# Editing a minibinder against a DUF4411 family protein

The binder covered a mostly helical surface on its target, a DUF4411 family protein. That surface combined a hydrophobic patch of leucine, valine and phenylalanine with a positively charged helix and a polar stretch of glutamine, aspartate and asparagine.

Target sequence: MAKKIYCIDTSALIAAWYERYKPNRFPKLWDQLDQLVTDGRLVSSTLVLRECNKQRSEELHGWLKPREAMFISPDEAVQLQVDHIVNTYTGLVSAGKQKFQADPFVIALAKVNSYTVITEETGIGSLGKIPGVCNHMKVECINLMQLIDEEDWVLG

Starting minibinder, 63 residues: SQEARNRATVERVVELVYEARRTGDYSPAVAALRELPRTSDELLDRVLQVAGKDAVAVFARAV

The predicted pose of the binder on its target:
Amino acid sequence: MAKKIYCIDTSALIAAWYERYKPNRFPKLWDQLDQLVTDGRLVSSTLVLRECNKQRSEELHGWLKPREAMFISPDEAVQLQVDHIVNTYTGLVSAGKQKFQADPFVIALAKVNSYTVITEETGIGSLGKIPGVCNHMKVECINLMQLIDEEDWVLG
Amino acid sequence: SQEARNRATVERVVELVYEARRTGDYSPAVAALRELPRTSDELLDRVLQVAGKDAVAVFARAV
Repeated sequence: MAKKIYCIDTSALIAAWYERYKPNRFPKLWDQLDQLVTDGRLVSSTLVLRECNKQRSEELHGWLKPREAMFISPDEAVQLQVDHIVNTYTGLVSAGKQKFQADPFVIALAKVNSYTVITEETGIGSLGKIPGVCNHMKVECINLMQLIDEEDWVLG
Repeated sequence: SQEARNRATVERVVELVYEARRTGDYSPAVAALRELPRTSDELLDRVLQVAGKDAVAVFARAV
């Protein structure tokens, strides 16, 4: 079996860095994430990088900047899939959301390439949330704890 | 005024977004999105607010 390639969203990066897996408390997680990036097994959309940079996060930006190659610009196939996603799952880009969101681009990249989405969003029953849209589109979607289990990491 | 110029810019880009979706020729809308000021996402956010999913689809081609 080929090893999985993961596509990580903004929520997972932010939650891991600032709340749930702070690097000074969980350095081994970030070493393992770095290894996945080096191996070409952790990617995301350039739109996620854009979102992370907008949050003016000097510390997370410092980790991401040397790893910018992990962020992939939408090619034509991904662009068409974004178009499909936004037209089908209108709650994902609803009028109540007044800021640009990378969510459709993450899902599109994963769908086109058979990547597993990593998100800390919840709501598998909601077509306005990444887990719900992924479930409906049959895109595998996990959180960071599930990633740790999937890769069988021991972080202590 | 600066706000009047900003409103005109947003209206022009929104019109180009709808035309791109209608005709399938994305070049004018993509060019217009790329010309928006990079130091502020305000104009892009306003275009997305007005044109929603159509603007997201055009923007995917601009990045």

Every structure and every effect on binding here came from a computer model's predictions, not from measurement.

At the start, binder helix 4 laid V56, F59 and A60 against the patch formed by target L47, V82, V86, F100 and F105. Binder D41 made a salt bridge with target R50, as did binder R21 with target D83. All edits were to the binder, and each variant was built on and compared with the best design so far, called the template.

## Helix 4 and its neighbour, helix 3

What L44→Y/V56→N did, basically, was reduce predicted binding. Binder L44, on helix 3, had only grazed target R50, while V56, on helix 4, had rested against target V86 and F105. The variant could not be placed reliably on the target. Putting a polar asparagine against hydrophobic side chains was a plausible cost, but the bulky tyrosine could also have contributed.

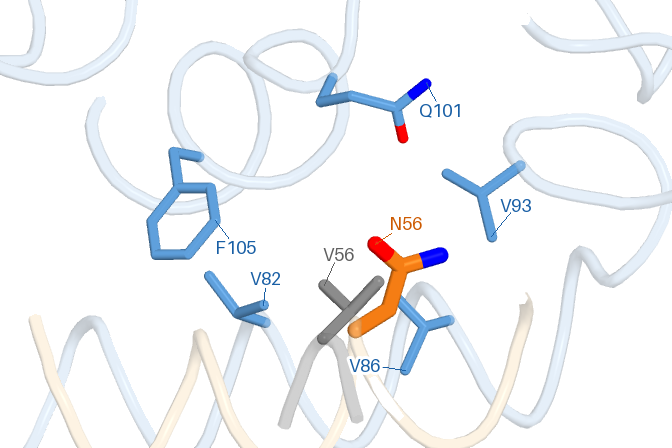
V56→N near target V82, V86, V93, Q101 and F105, with the old side chain gray, the new one orange and target residues blue. Dashes in these pictures mark polar contacts in a single prediction; the text follows the consensus of the predictions, so the two can differ.

Following L44→E/R61→N, the modelled complex was less stable. Glutamate might seem a natural partner for target R50, which binder L44 had brushed, but the variant also shortened binder R61, which had leaned on target Q79 from helix 4. No trustworthy binding arrangement emerged, and the two effects could not be separated.

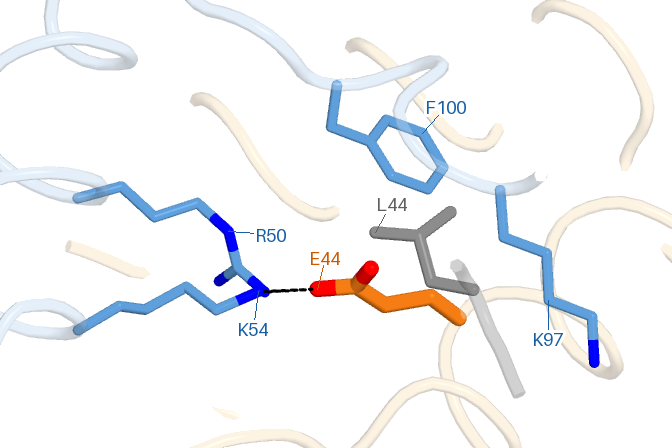
L44→E with target R50, K54, K97 and F100.

The R61→L edit compromised predicted affinity for the target. Here the arginine beside target Q79 was changed alone, and that was enough to leave the binder's position uncertain. Leucine offers hydrocarbon surface but no charge or side-chain hydrogen bonds, so it probably suited this polar stretch less well.

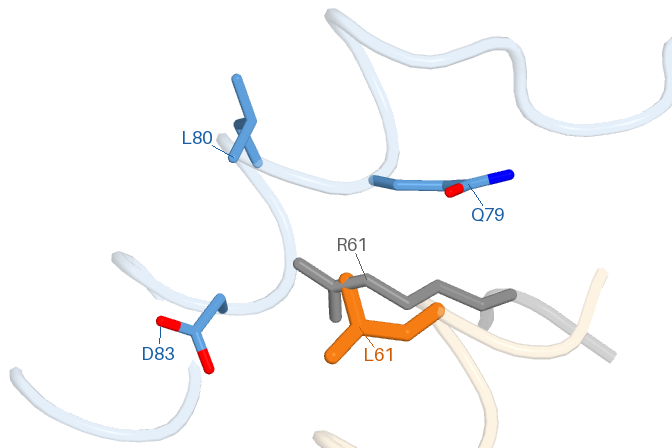
R61→L beside target Q79, L80 and D83.

What F59→L did was boost predicted binding, and this variant became the template. On helix 4, the phenylalanine had touched target L47 and F100; leucine kept only L47, and binder A57 eased away from target D83. Those losses did not explain the gain, though a smaller, still hydrophobic side chain may have let the helix settle more comfortably.

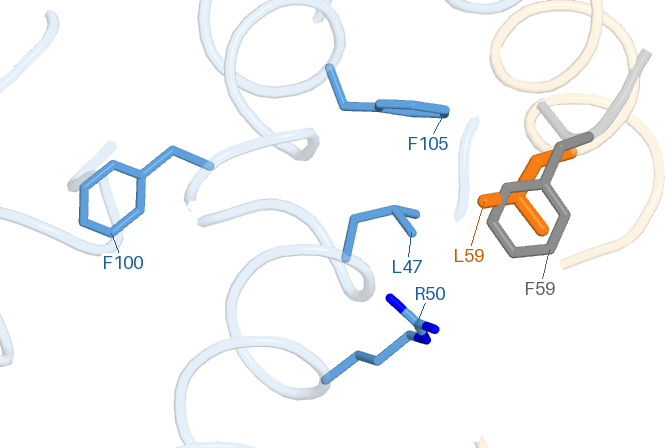
F59→L among target L47, R50, F100 and F105.

## The acidic loop and helix 3

Following D41→Q, the complex was predicted to be less stable. In the binder's loop, D41 had formed a salt bridge with target R50, whereas the neutral glutamine simply lay against target K54. A hydrogen bond from binder R21 to target N87 also disappeared. The likely lesson was that this basic part of the target preferred a negatively charged partner.

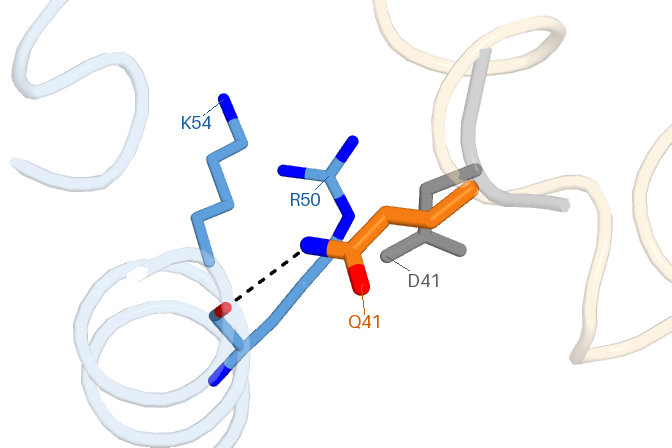
D41→Q with target R50 and K54.

The L44→P/D45→F pair severely compromised computed affinity. In the template, binder L44 had rested on target R50, and binder D45 had made salt bridges with target R50 and K54. The variant had no dependable placement. Proline tends to disrupt helices and phenylalanine cannot form a salt bridge, so either edit to helix 3 could have done the damage.

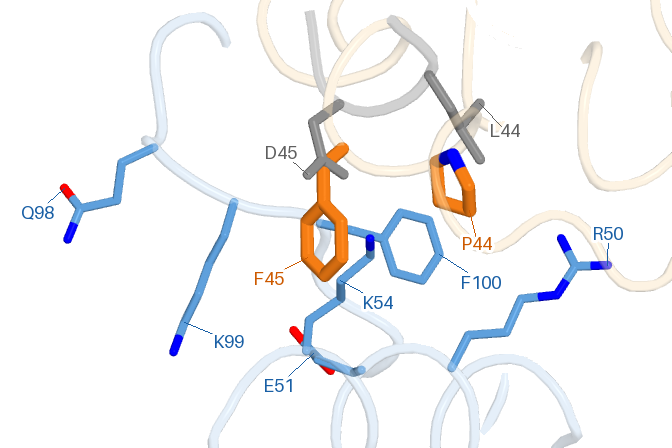
L44→P/D45→F with target residues including R50, E51, K54 and F100.

What Q49→Y/V56→M did was cut predicted binding sharply. Binder Q49, on helix 3, had shared a backbone-to-backbone hydrogen bond with target G96, and binder V56 had sat against target V86 and F105. Both replacements were larger, which suggested crowding, but the modelled complex was too uncertain to show new contacts or single out either edit.

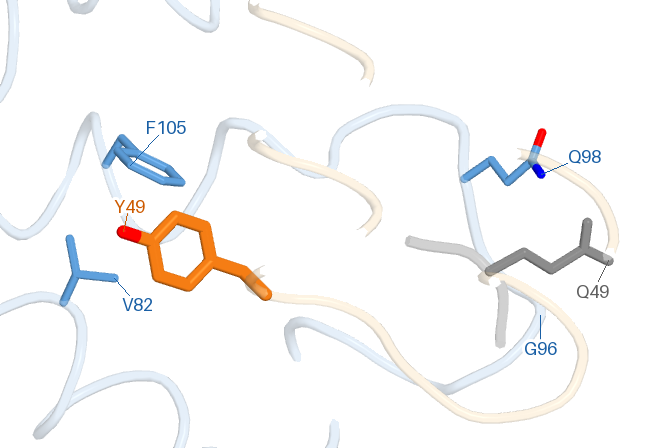
Q49→Y, laid onto the earlier design's pose, with target V82, G96, Q98 and F105.

## Along the binding face of helix 4

Following R61→V, the modelled complex was far less stable. In this template, binder R61 both lay along target Q79 and formed a salt bridge with target D83. Valine has neither the reach nor the charge for that role, which may be why the binder no longer settled into a clear position.

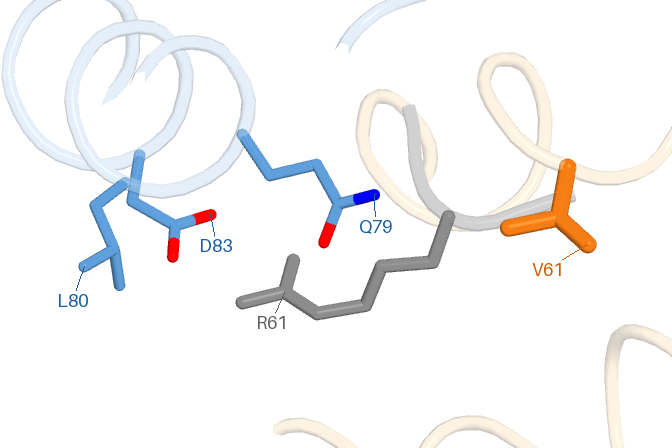
R61→V, superimposed on the earlier design's pose, with target Q79, L80 and D83.

The A57→V edit boosted predicted affinity and was carried forward. Alanine had only skimmed target D83, while valine made proper contact with it. The gain came even though binder R21 lost its hydrogen bond to target N87. The extra methyl groups probably filled a small gap, a reminder that even a charged residue offers surface to nestle against.

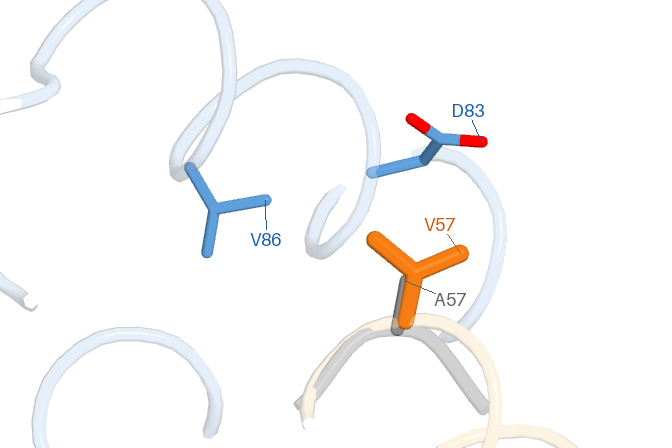
A57→V next to target D83 and V86.

What V56→I did, basically, was improve predicted binding, so it joined the template. Valine had by then been touching only target F105; isoleucine kept that contact and also reached target V93 and Q101. It seemed to extend further across the patch while preserving valine's branched, hydrophobic character.

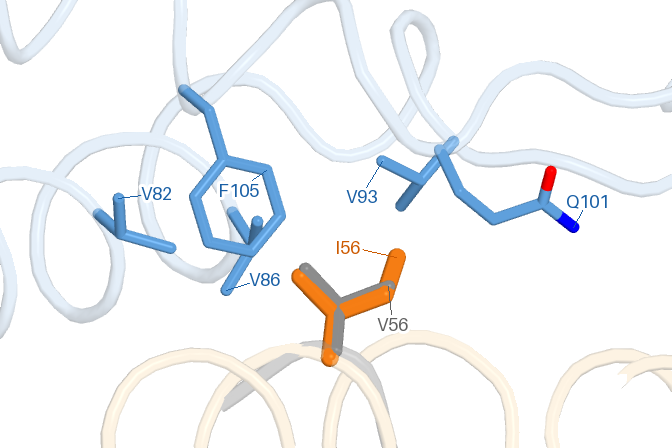
V56→I among target V82, V86, V93, Q101 and F105.

## Helix 3 and the polar contacts of helix 4

Following L44→I, the complex was predicted to be much less stable. Both isomers touched target R50, so the contact changes lay elsewhere. Binder R21 lost its salt bridge with target D83 while binder R61 gained one. Binder A60 and R61 stopped resting against target Q79, although the A60 backbone gained a hydrogen bond to it. Branching closer to the backbone may have shifted how the helices sat, but the local contact did not explain so large a drop.

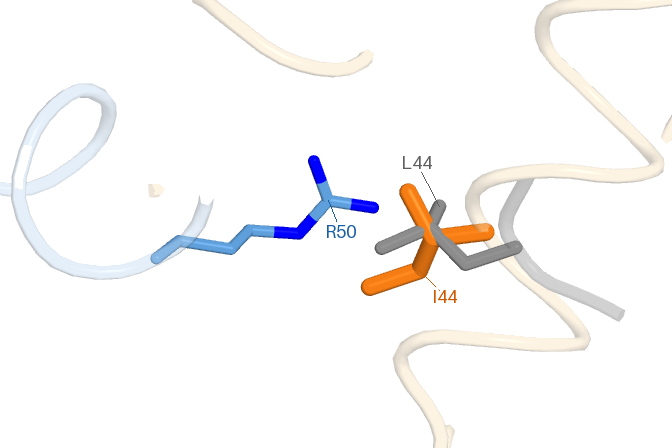
L44→I beside target R50.

The Q49→E edit left predicted affinity about where it was, and the template stayed unchanged. At this stage neither glutamine nor glutamate at this helix 3 position held a lasting contact with the target, so the added charge presumably had little to act on.

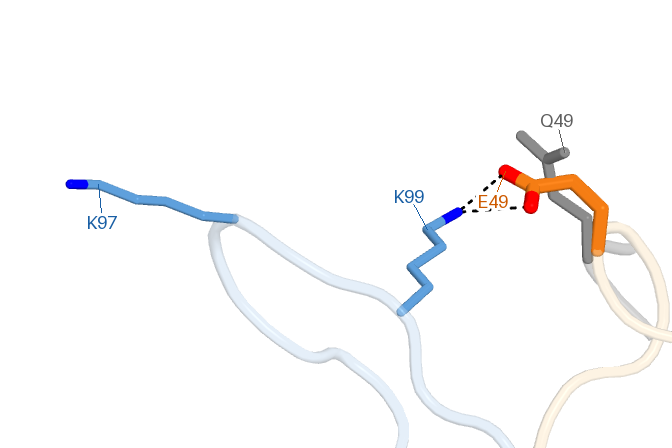
Q49→E with target K97 and K99.

What R61→Y did was reduce predicted binding. Tyrosine lay against target Q79 as arginine had, and the backbone of binder A60 gained a hydrogen bond to that glutamine, so the contacts gave no clear reason. Taken with the leucine and valine variants, the result suggested a preference for a long, positively charged side chain near target Q79 and D83.

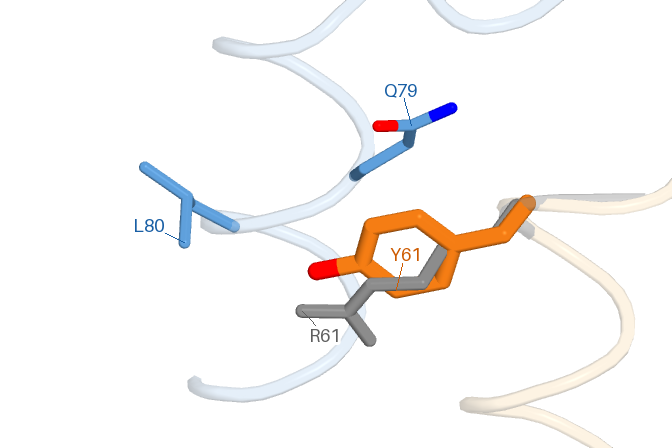
R61→Y near target Q79 and L80.

Following D45→Y/K53→Q, the modelled complex was far less stable. Binder D45 had paired with target R50 and K54, while binder K53, on helix 4, had lain across target V86 and hydrogen-bonded to target N87. The variant's placement was unreliable. Each edit removed a charged residue with an established role, and neither could be blamed alone.

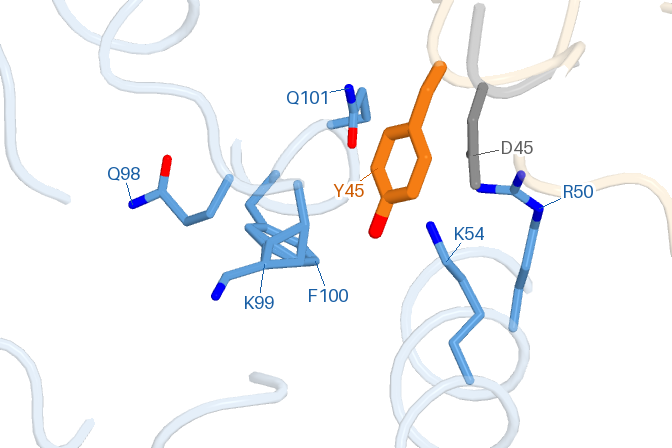
D45→Y, laid onto the earlier design's pose, with target residues including R50, K54 and F100.

The L48→F edit badly compromised predicted affinity. On helix 3, leucine had touched target Q101; phenylalanine met target K99 and F100 instead. Binder L59 also picked up target F100, while binder L44 lost target R50. The larger ring may have nudged helix 3 out of position, at a cost the new contacts did not repay.

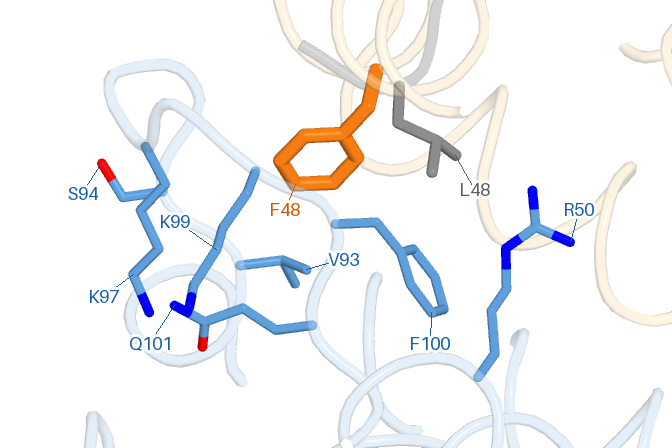
L48→F with target residues including R50, K99, F100 and Q101.

## Around the edges of the interface

What D41→Q/K53→L did was greatly reduce predicted binding. The edits removed the binder carboxylate that had paired with target R50 and the lysine that had contacted target V86 and N87, and no convincing arrangement took their place. D41→Q had already hurt on an earlier template, but the share due to K53→L was never isolated.

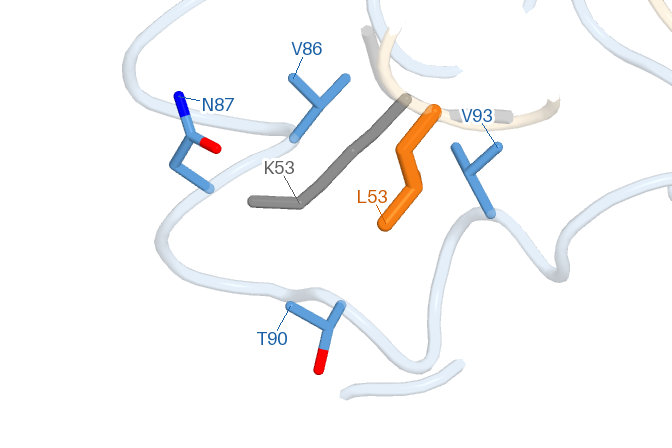
K53→L near target V86, N87, T90 and V93.

Following N6→D/V50→R, the modelled complex was more stable, and both edits entered the template. Neither binder position, 6 on helix 1 or 50 on helix 3, touched the target consistently before or after. Binder D45 even lost its salt bridge with target R50, and binder A60 its contact with target V82. The contacts did not explain the improvement; an indirect effect of either edit on the binder's fold was one possibility.

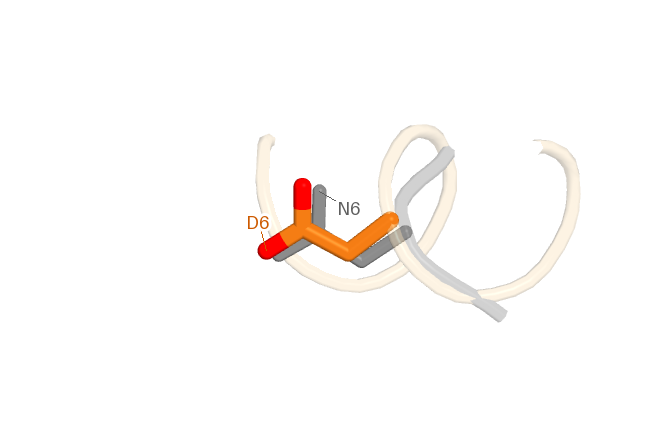
N6→D on the binder, with no target residue close enough to be drawn.

The Q49→E/V57→A pair strongly compromised predicted affinity. Binder Q49 had brushed target A95 and Q98, and glutamate added only a faint touch on target G96. Alanine at binder position 57 gave up most of valine's contact with target D83. Elsewhere, binder R21, D45 and A60 regained contacts with target N87, R50 and V82, respectively, while binder D41 stopped leaning on target K54. The earlier single edits made V57→A the likelier cause, though they had been tested on different templates.

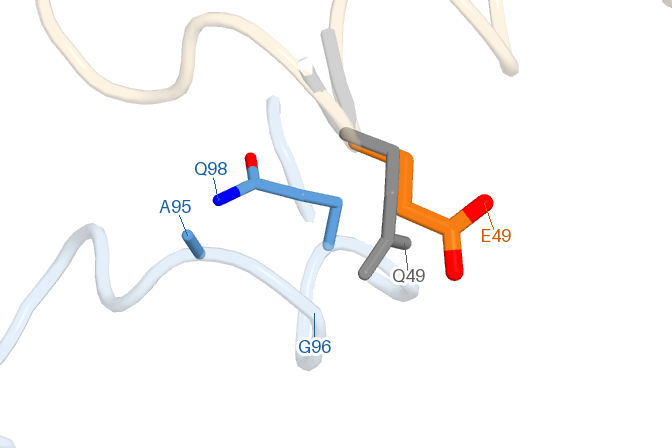
Q49→E beside target A95, G96 and Q98.

## The interface as a whole

The best design overall carried N6→D/V50→R/V56→I/A57→V/F59→L. It was predicted to bind far better than the starting design, and its interface was modelled with confidence.

Final sequence: SQEARDRATVERVVELVYEARRTGDYSPAVAALRELPRTSDELLDRVLQRAGKDAIVVLARAV

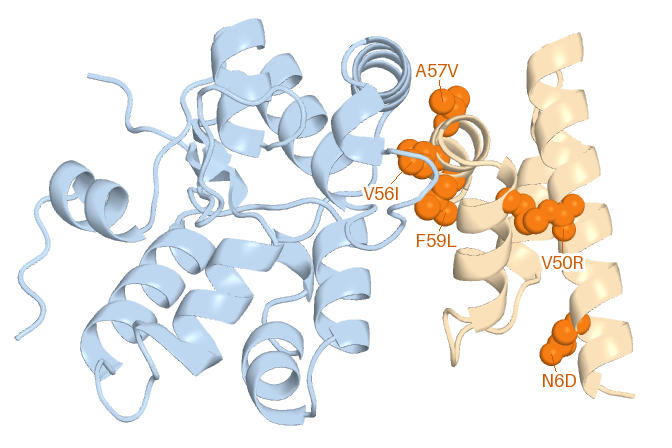
The whole final complex, with the target pale blue, the binder pale orange and side chains that differ from the start as orange spheres.

The predictions favored a carefully sized hydrophobic face on binder helix 4: isoleucine at 56 against target V93 and F105, valine at 57 against target D83, and leucine at 59 against target L47. Binder A60 met target Q79 and F105, and binder V63 reached target L47, S73 and P74, although neither position was varied.

Around that face, they favored charged side chains. Acidic binder D41 and D45 faced the target helix bearing R50 and K54, while basic binder R21, K53 and R61 met target D83, N87 and Q79, respectively. Among these, single edits directly supported binder D41 and R61. On binder helix 3, leucine was preferred at both 44 and 48, next to target R50 and Q101.

In the binder, the predictions argued against neutralizing D41, replacing R61 with an uncharged residue, putting phenylalanine at 48 or 59, and even swapping L44 for its isomer. Overall, they favored a snug aliphatic fit with the surrounding charges preserved.